# Nanobody replacements against a DivIVA domain-containing protein

The target was a DivIVA domain-containing protein from Actinomycetes, possibly just one domain of it.

Target sequence: MSQYFQVGKVDLWNPSNRVAELFVRTSEAVAPLVGVPTGIGPMRADDYEIDLDVFVGFVDALVSQYRRSSHPILRSLLEGFLATALVLVDRADRDLPALRADAPLDPRDVSVGADGISPLGDAERLKQLAVAQARAMPR

Starting nanobody (VHH): QVQLVESGGGLVQAGGSLRLSCAASGFTVRLFKMAWYRQAPGKEREWVAAIAAFDDSTKYADSVKGRFTISRDNAKNTVYLQMNSLKPEDTAVYYCYVRIVSGYWGQGTQVTVSA

Folding the sequences together gives this model.
């Protein structure tokens, strides 16, 4: 059995029910890191409707958190979800300001708990993961 | 330093074909959405085609669907626009475009389609 993630009438991804549920539950689990709603609506008629502006804001905030974090476990736990979410945003023809190469940290955008010893999250790594994941993400 | 260099334009009779190339340097074409725009004399620059960043999905303006094909060759760091069944209305300067931080444009290549 499979489900759709949609924006209006545009299908973005058609995972199995198990993978769809995991993605939604993961989004809910990580949402407190950024304190904004996910934009993924409840399942209706085997579909999840995405509020695109809200979802893009959610994913962008998580990308920003990832790129400001020196916690290797935080980065590792976020990467799979973010790579998948990047594919969805790309298929919806939207951009993520936090993913751009020249978005240097504002001194006031300090990552939680970071000291300076570990490397920060890498936008190019996320993009390469997204390329790989897109191959496994039927529409 | 980001650079985009278009080539392949020229004069062609209606019904003919041309392939435009956009050689990119300073970034990896594989990882970015790439687009073609065009600007006819006296008109505003208009979007023509785009290729997605991650899964190579393509989109086209209605005026060129079925006639134009955008593609990329990651080994050559180059984006192409194959233009078939050309019409006089396709006469324009064609620009390659990428948004990294800022938007970057190539210098443009002239395409002229004679009746």
């Amino acid at each position: 059995m499979s489900q759709y993630f949609q924006v209006g009438k545009v299908d973005l991804w058609n995972p199995s029910n198990r993978v769809a549920e995991l993605f939604v539950r993961t989004s809910e689990a990580v949402a407190p890191l950024v304190g904004v709603p996910t934009g993924i609506g409840p399942m209706r008629a085997d579909d999840y409707e995405i509020d695109l502006d809200v979802f893009v804001g959610f994913v962008d905030a998580l990308v920003s958190q990832y790129r400001r974090s020196s916690h290797p476990i935080l980065r590792s736990l976020l990467e799979g979800f973010l790579a998948t979410a990047l594919v969805l945003v790309d298929r919806a023809d939207r951009d993520l300001p936090a993913l751009r190469a020249d978005a240097p940290l504002d001194p006031r955008d300090v990552s939680v708990g970071a000291d300076g010893i570990s490397p920060l999250g890498d936008a190019e790594r996320l993009k390469q993961l997204a390329v790989a994941q897109a191959r496994a993400m039927p529409r | 330093q980001v650079q985009l260099v278009e080539s392949g334009g020229g004069l062609v009779q209606a019904g003919g074909s041309l392939r435009l190339s956009c050689a990119a340097s300073g970034f990896t074409v594989r990882l970015f959405k790439m687009a073609w725009y065009r600007q006819a004399p006296g008109k505003e620059r208009e979007w023509v085609a785009a290729i997605a960043a991650f899964d190579d999905s393509t989109k086209y303006a209605d005026s060129v669907k079925g006639r134009f094909t955008i593609s990329r060759d990651n080994a050559k760091n180059t984006v192409y626009l194959q233009m078939n069944s050309l019409k006089p209305e396709d006469t324009a300067v064609y620009y390659c475009y990428v948004r990294i931080v800022s938007g970057y444009w190539g210098q443009g290549t002239q395409v002229t389609v004679s009746a």

Residues are numbered sequentially along each chain, without an antibody numbering scheme. The target site comprised a helical stretch from Leu86 to Arg91, a charged, mostly looped segment from Asp93 onward, and a helical face from Glu124 to Ala134.

All structures and binding effects were computed rather than measured. Each variant carried replacements in the binder and was compared with the parent sequence, the best design up to that point.

## Leucine 31 to methionine, isoleucine 100 to leucine

Predicted affinity was reduced with Met31 and Leu100. In the parent, CDR1 Leu31 lay against target Glu124, Lys127 and Gln128, while CDR3 Ile100 only grazed target Arg100. The variant could not be placed reliably, so its contacts offered no explanation.

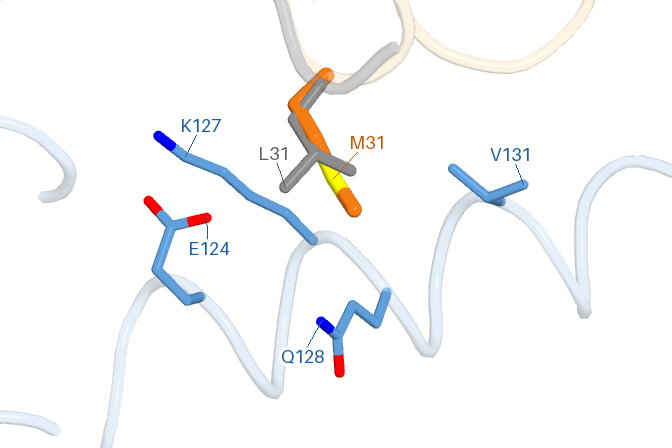
Leucine 31 to methionine near target Glu124, Lys127 and Gln128, with the old side chain gray, the new one orange and target residues blue. Dashes in these pictures mark polar contacts in a single prediction; some don't hold up in repeat predictions, and the text doesn't count them.

## Leucine 31 to isoleucine, phenylalanine 54 to glutamine

The computed consequence of Ile31 and Gln54 was weakened binding. Phe54, in CDR2, had rested against target Leu86, Asp90, Lys127, Ala130 and Val131, with a backbone hydrogen bond to Asp90. No dependable pose emerged, but polar glutamine plausibly suited this partly hydrophobic patch less well.

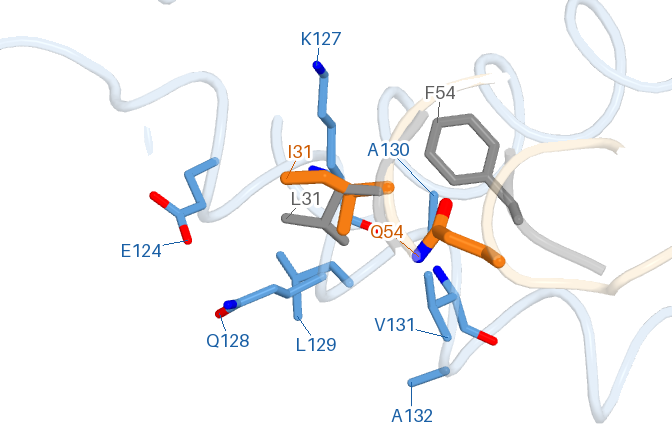
Phenylalanine 54 to glutamine and leucine 31 to isoleucine, overlaid on the parent pose near target Glu124, Lys127 and Val131.

## Phenylalanine 54 to isoleucine, valine 101 to glutamate

With Ile54 and Glu101, engagement was expected to be impaired. Binder Val101, in CDR3, had touched target Ala101 and Asp102. The new pose was uncertain; either losing the flat ring at 54 or bringing an acid near target Asp102 could have mattered.

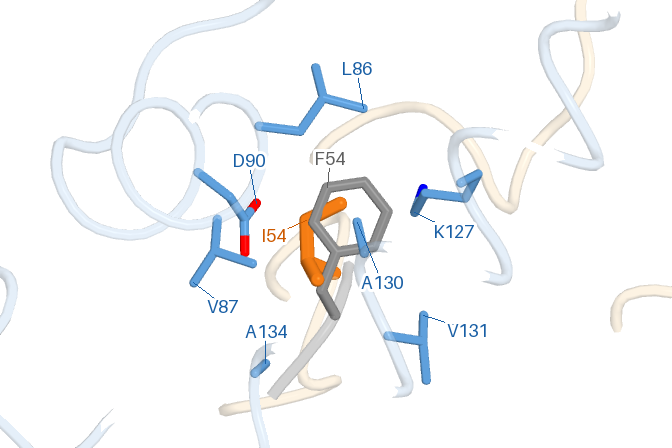
Phenylalanine 54 to isoleucine near target Leu86, Asp90, Lys127 and Val131.

## Aspartate 55 to asparagine, lysine 59 to arginine, arginine 99 to lysine

Asn55, Arg59 and Lys99 together disfavored binding in the model. In CDR2, Asp55 had formed a salt bridge with target Arg91 despite nearby Asp90, and Lys59 another with target Asp93. CDR3 Arg99 had sat near the like-charged target Arg100. Neutral asparagine could not keep a salt bridge, but without a credible pose the cause stayed open.

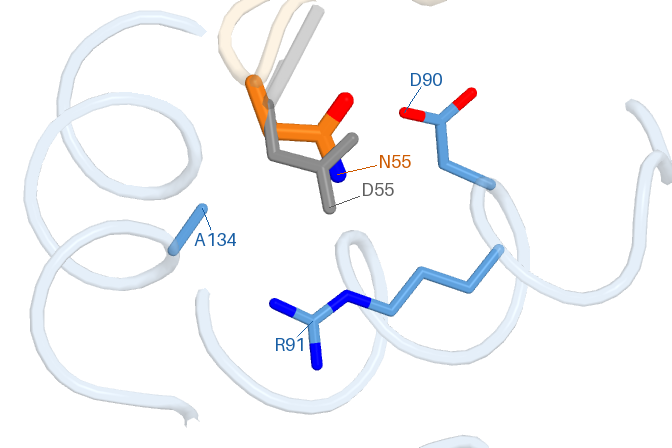
Aspartate 55 to asparagine, overlaid on the parent pose near target Asp90 and Arg91.

## Leucine 31 to asparagine, valine 101 to histidine

On this prediction, Asn31 and His101 would make binding weaker. Both exchanged a nonpolar side chain that touched the target for a more polar one. Lost packing was a possible reason, although the binder's position was unresolved.

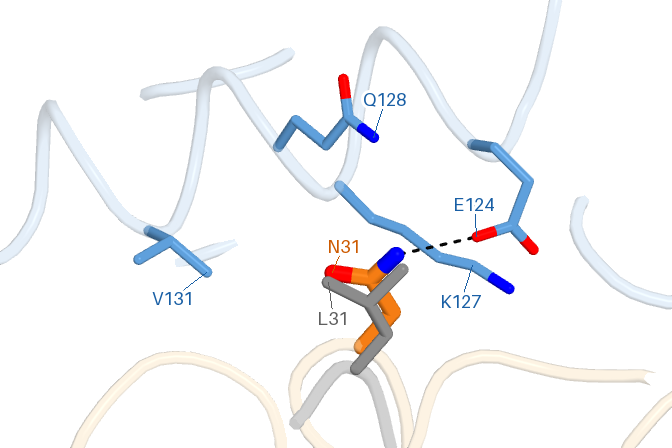
Leucine 31 to asparagine near target Glu124, Lys127 and Gln128.

## Phenylalanine 54 to tyrosine, aspartate 55 to glycine

Modelled affinity fell with Tyr54 and Gly55. Tyrosine retained the aromatic ring and added a hydroxyl, whereas glycine removed the charge that paired with target Arg91. No trustworthy pose resulted, and the two effects could not be separated.

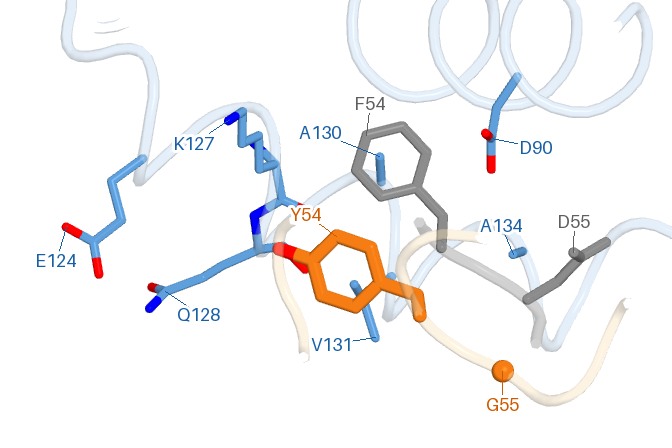
Phenylalanine 54 to tyrosine and aspartate 55 to glycine, overlaid on the parent pose near target Asp90, Lys127 and Val131.

## Phenylalanine 54 to tyrosine, aspartate 55 to glutamine

The predicted result of Tyr54 and Gln55 was weakened binding, again without a settled pose. Glutamine offered reach and hydrogen bonding but no charge for target Arg91. All three variants that had neutralized binder position 55 fared worse, though each carried other replacements.

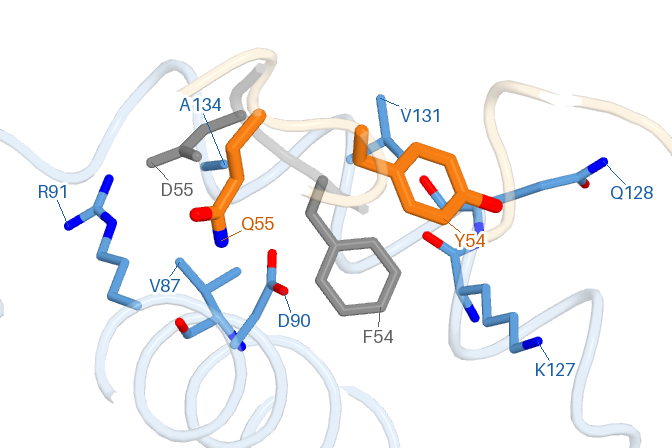
Phenylalanine 54 to tyrosine and aspartate 55 to glutamine, overlaid on the parent pose near target Asp90, Arg91 and Val131.

## Lysine 33 to arginine, alanine 53 to histidine, phenylalanine 54 to histidine

A binder with Arg33, His53 and His54 was expected to engage less well. CDR1 Lys33 had formed a salt bridge with target Asp93, and the backbone of CDR2 Ala53 a hydrogen bond with target Asp90. The pose was doubtful, leaving crowding at 53 and a more polar ring at 54 as conjectures.

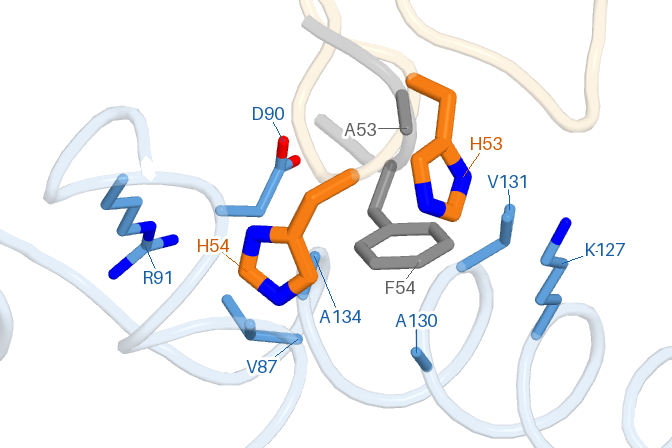
Phenylalanine 54 and alanine 53 to histidine, overlaid on the parent pose near target Asp90, Arg91 and Val131.

## Arginine 99 to lysine

Lys99 alone disfavored predicted binding and left no reliable pose. The parent's contacts did not explain this, since arginine had shown only its proximity to target Arg100. Positive charge alone was apparently insufficient here, and the same replacement may have hurt the earlier variant containing it.

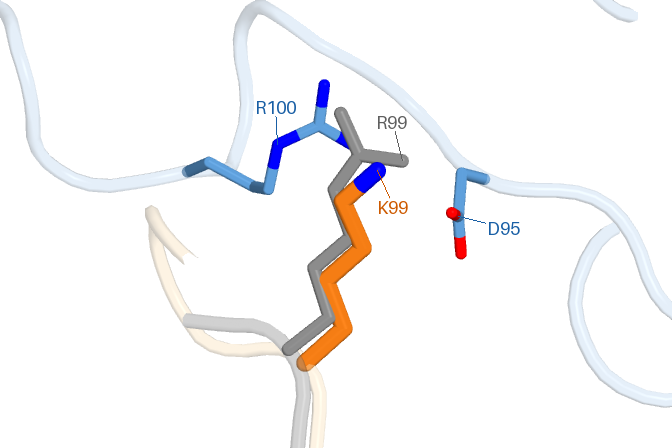
Arginine 99 to lysine near target Asp95 and Arg100.

## Aspartate 55 to glutamate, valine 101 to glycine

By this calculation, Glu55 and Gly101 would make binding stronger. Glutamate kept the salt bridge with target Arg91 and added packing against Arg91 and Ala134, while remaining near Asp90. Glycine gave up valine's packing and only brushed target Arg100 and Asp102. Binder Ile100 gained a backbone-to-backbone hydrogen bond with target Ala101, while binder Phe54 lost its hydrogen bond to target Asp90.

The longer acid, a more flexible CDR3, or both may have helped. This variant replaced the starting design as the parent sequence.

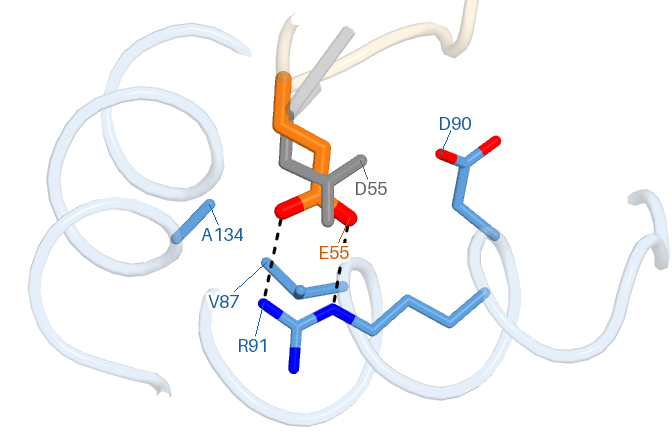
Aspartate 55 to glutamate near target Asp90, Arg91 and Ala134.

## Phenylalanine 32 to tyrosine, phenylalanine 54 to threonine

Predicted affinity dropped sharply with Tyr32 and Thr54. CDR1 Phe32 had only skimmed target Lys127, whereas Phe54 spanned both helical stretches. No convincing pose was found, but threonine was probably too small to cover the same patch.

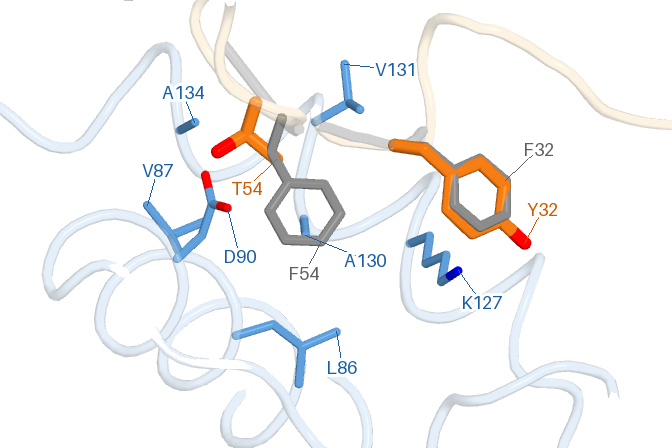
Phenylalanine 54 to threonine and phenylalanine 32 to tyrosine, overlaid on the parent pose near target Leu86, Lys127 and Val131.

## Alanine 53 to tyrosine, glutamate 55 to tryptophan, arginine 99 to tyrosine

The modelled consequence of Tyr53, Trp55 and Tyr99 was greatly weakened binding. The variant enlarged a small residue beside target Asp90, removed the acid facing target Arg91 and gave up the binder's Arg99. With its placement uncertain, crowding could not be distinguished from lost charge.

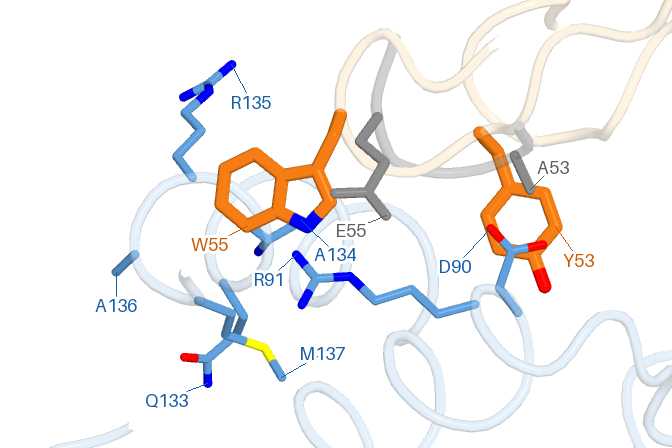
Alanine 53 to tyrosine and glutamate 55 to tryptophan, overlaid on the parent pose near target Asp90, Arg91 and Ala134.

## Arginine 30 to asparagine, leucine 31 to valine

With Asn30 and Val31, engagement was predicted to be impaired. CDR1 Arg30 had leaned on target Val131, but asparagine made only glancing contact with Val131 and Gln128. Valine kept target Lys127 while losing Glu124 and Gln128. Binder Arg99 gained contact with target Asp95, and binder Ile100 lost its hydrogen bond to target Ala101. The shorter side chains seemed unable to cover the helix.

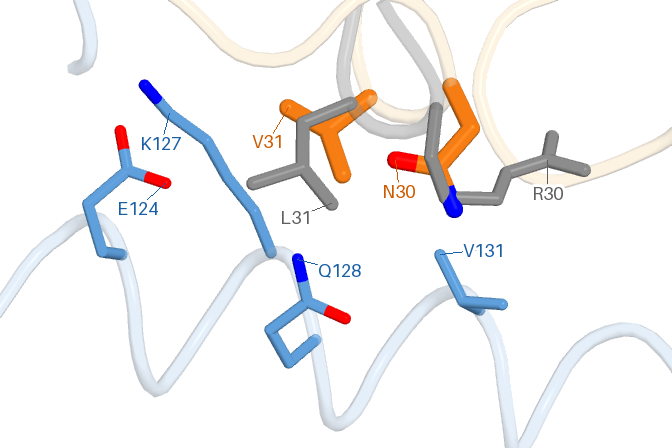
Leucine 31 to valine and arginine 30 to asparagine near target Glu124, Lys127, Gln128 and Val131.

## Isoleucine 100 to aspartate

Asp100 in CDR3 favored binding in the model. Isoleucine had contributed a backbone hydrogen bond to target Ala101; aspartate also bonded to that backbone and settled against target Arg100. Binder Lys33 gained a salt bridge with target Asp90. Binder Arg99 left target Arg100 and paired with target Asp93, which lost its bridge to binder Lys59.

This single replacement apparently suited its basic surroundings and let neighboring charges find better partners. It was carried into the parent sequence.

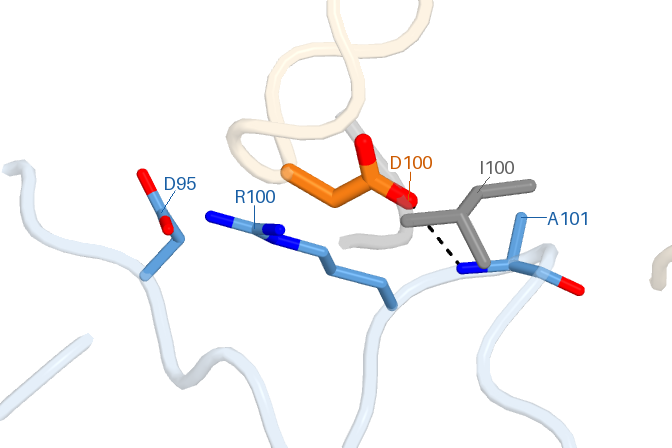
Isoleucine 100 to aspartate near target Asp95, Arg100 and Ala101, with the parent overlaid on the new pose.

## Phenylalanine 32 to alanine, lysine 33 to tyrosine, phenylalanine 54 to tyrosine

On this prediction, Ala32, Tyr33 and Tyr54 would make binding stronger. Phe32 had by then lain against target Arg100, Ala101 and Lys127, whereas alanine made no lasting contact. Tyr33 only grazed target Asp90 and Asp93, losing lysine's salt bridges to both. Binder Arg99, however, gained a bridge to target Asp90 and packing against Asp93 and Arg94. Tyr54 kept phenylalanine's contacts and added target Val87.

The CDR1 replacements may have made room for Arg99. Tyr54 could not be credited alone, having also appeared in two poorer variants that lacked the acid at 55. All three replacements entered the parent sequence.

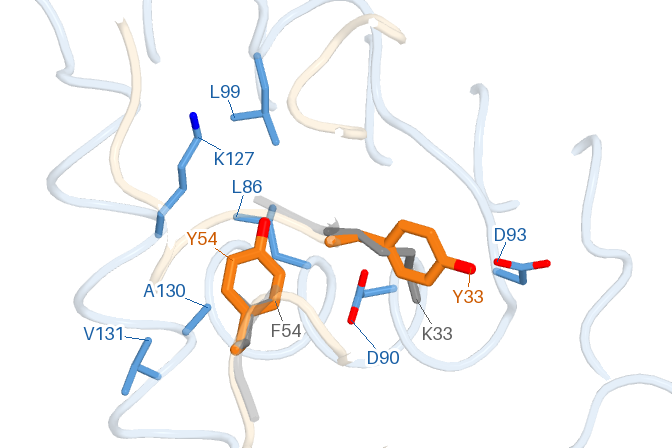
Phenylalanine 54 and lysine 33 to tyrosine near target Leu86, Asp90, Asp93 and Val131.

## Leucine 31 to serine, glycine 101 to serine

Computed affinity was much reduced with Ser31 and Ser101. Ser31 reached only target Lys127, losing Glu124 and Gln128. Gly101 had made a backbone hydrogen bond to target Asp95, but Ser101 merely brushed target Arg100. Binder Ser102 also lost its bond to target Asp95, and binder Arg30 its contact with target Val131. Both CDR1 and CDR3 appeared to loosen, and the parent was retained.

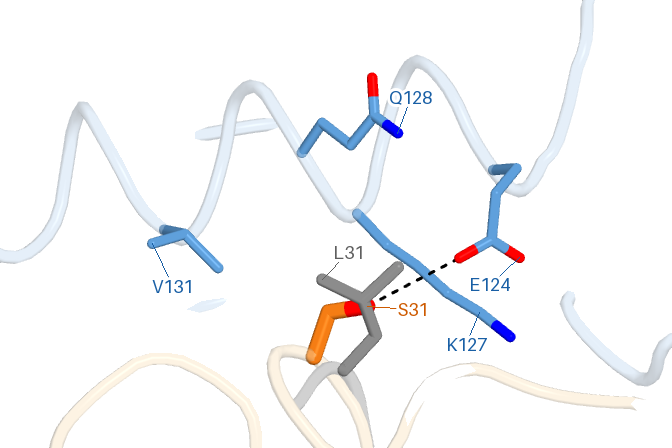
Leucine 31 to serine near target Glu124, Lys127 and Gln128.

## The resulting design

The best design combined Ala32, Tyr33, Tyr54, Glu55, Asp100 and Gly101. Its predicted binding was far better than that of the starting design, and its interface was modelled with confidence.

Final sequence: QVQLVESGGGLVQAGGSLRLSCAASGFTVRLAYMAWYRQAPGKEREWVAAIAAYEDSTKYADSVKGRFTISRDNAKNTVYLQMNSLKPEDTAVYYCYVRDGSGYWGQGTQVTVSA

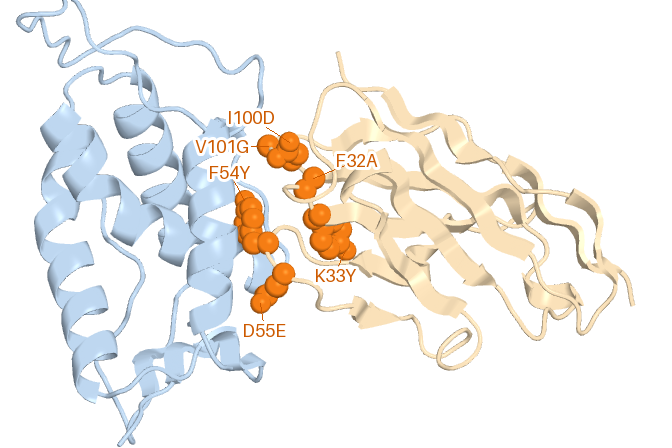
The whole final complex, with the target pale blue, the binder pale orange and side chains that differ from the start as orange spheres.

## What the target asked of a binder

Along the helices, the predictions favored an aromatic ring at binder position 54, covering target Leu86, Val87, Asp90, Lys127, Ala130 and Val131. They also favored leucine at 31 across target Glu124, Lys127 and Gln128, flanked by binder Arg30 on target Val131 and binder Thr28 hydrogen-bonded to target Glu124. A small residue at 53 held its backbone against target Asp90.

The favored charges were glutamate at binder 55 for target Arg91, arginine at 99 for target Asp90 and Asp93, and aspartate at 100, which in the final model paired with target Lys127. Glycine at 101 and serine at 102 presented their backbones to target Asp95.

The predictions argued against replacing Leu31, small or more polar substitutes for the six-membered ring at 54, bulk at 53, a neutral residue at 55, and lysine at 99. Only the lysine was tested alone, so the other cautions were inferred from combined replacements.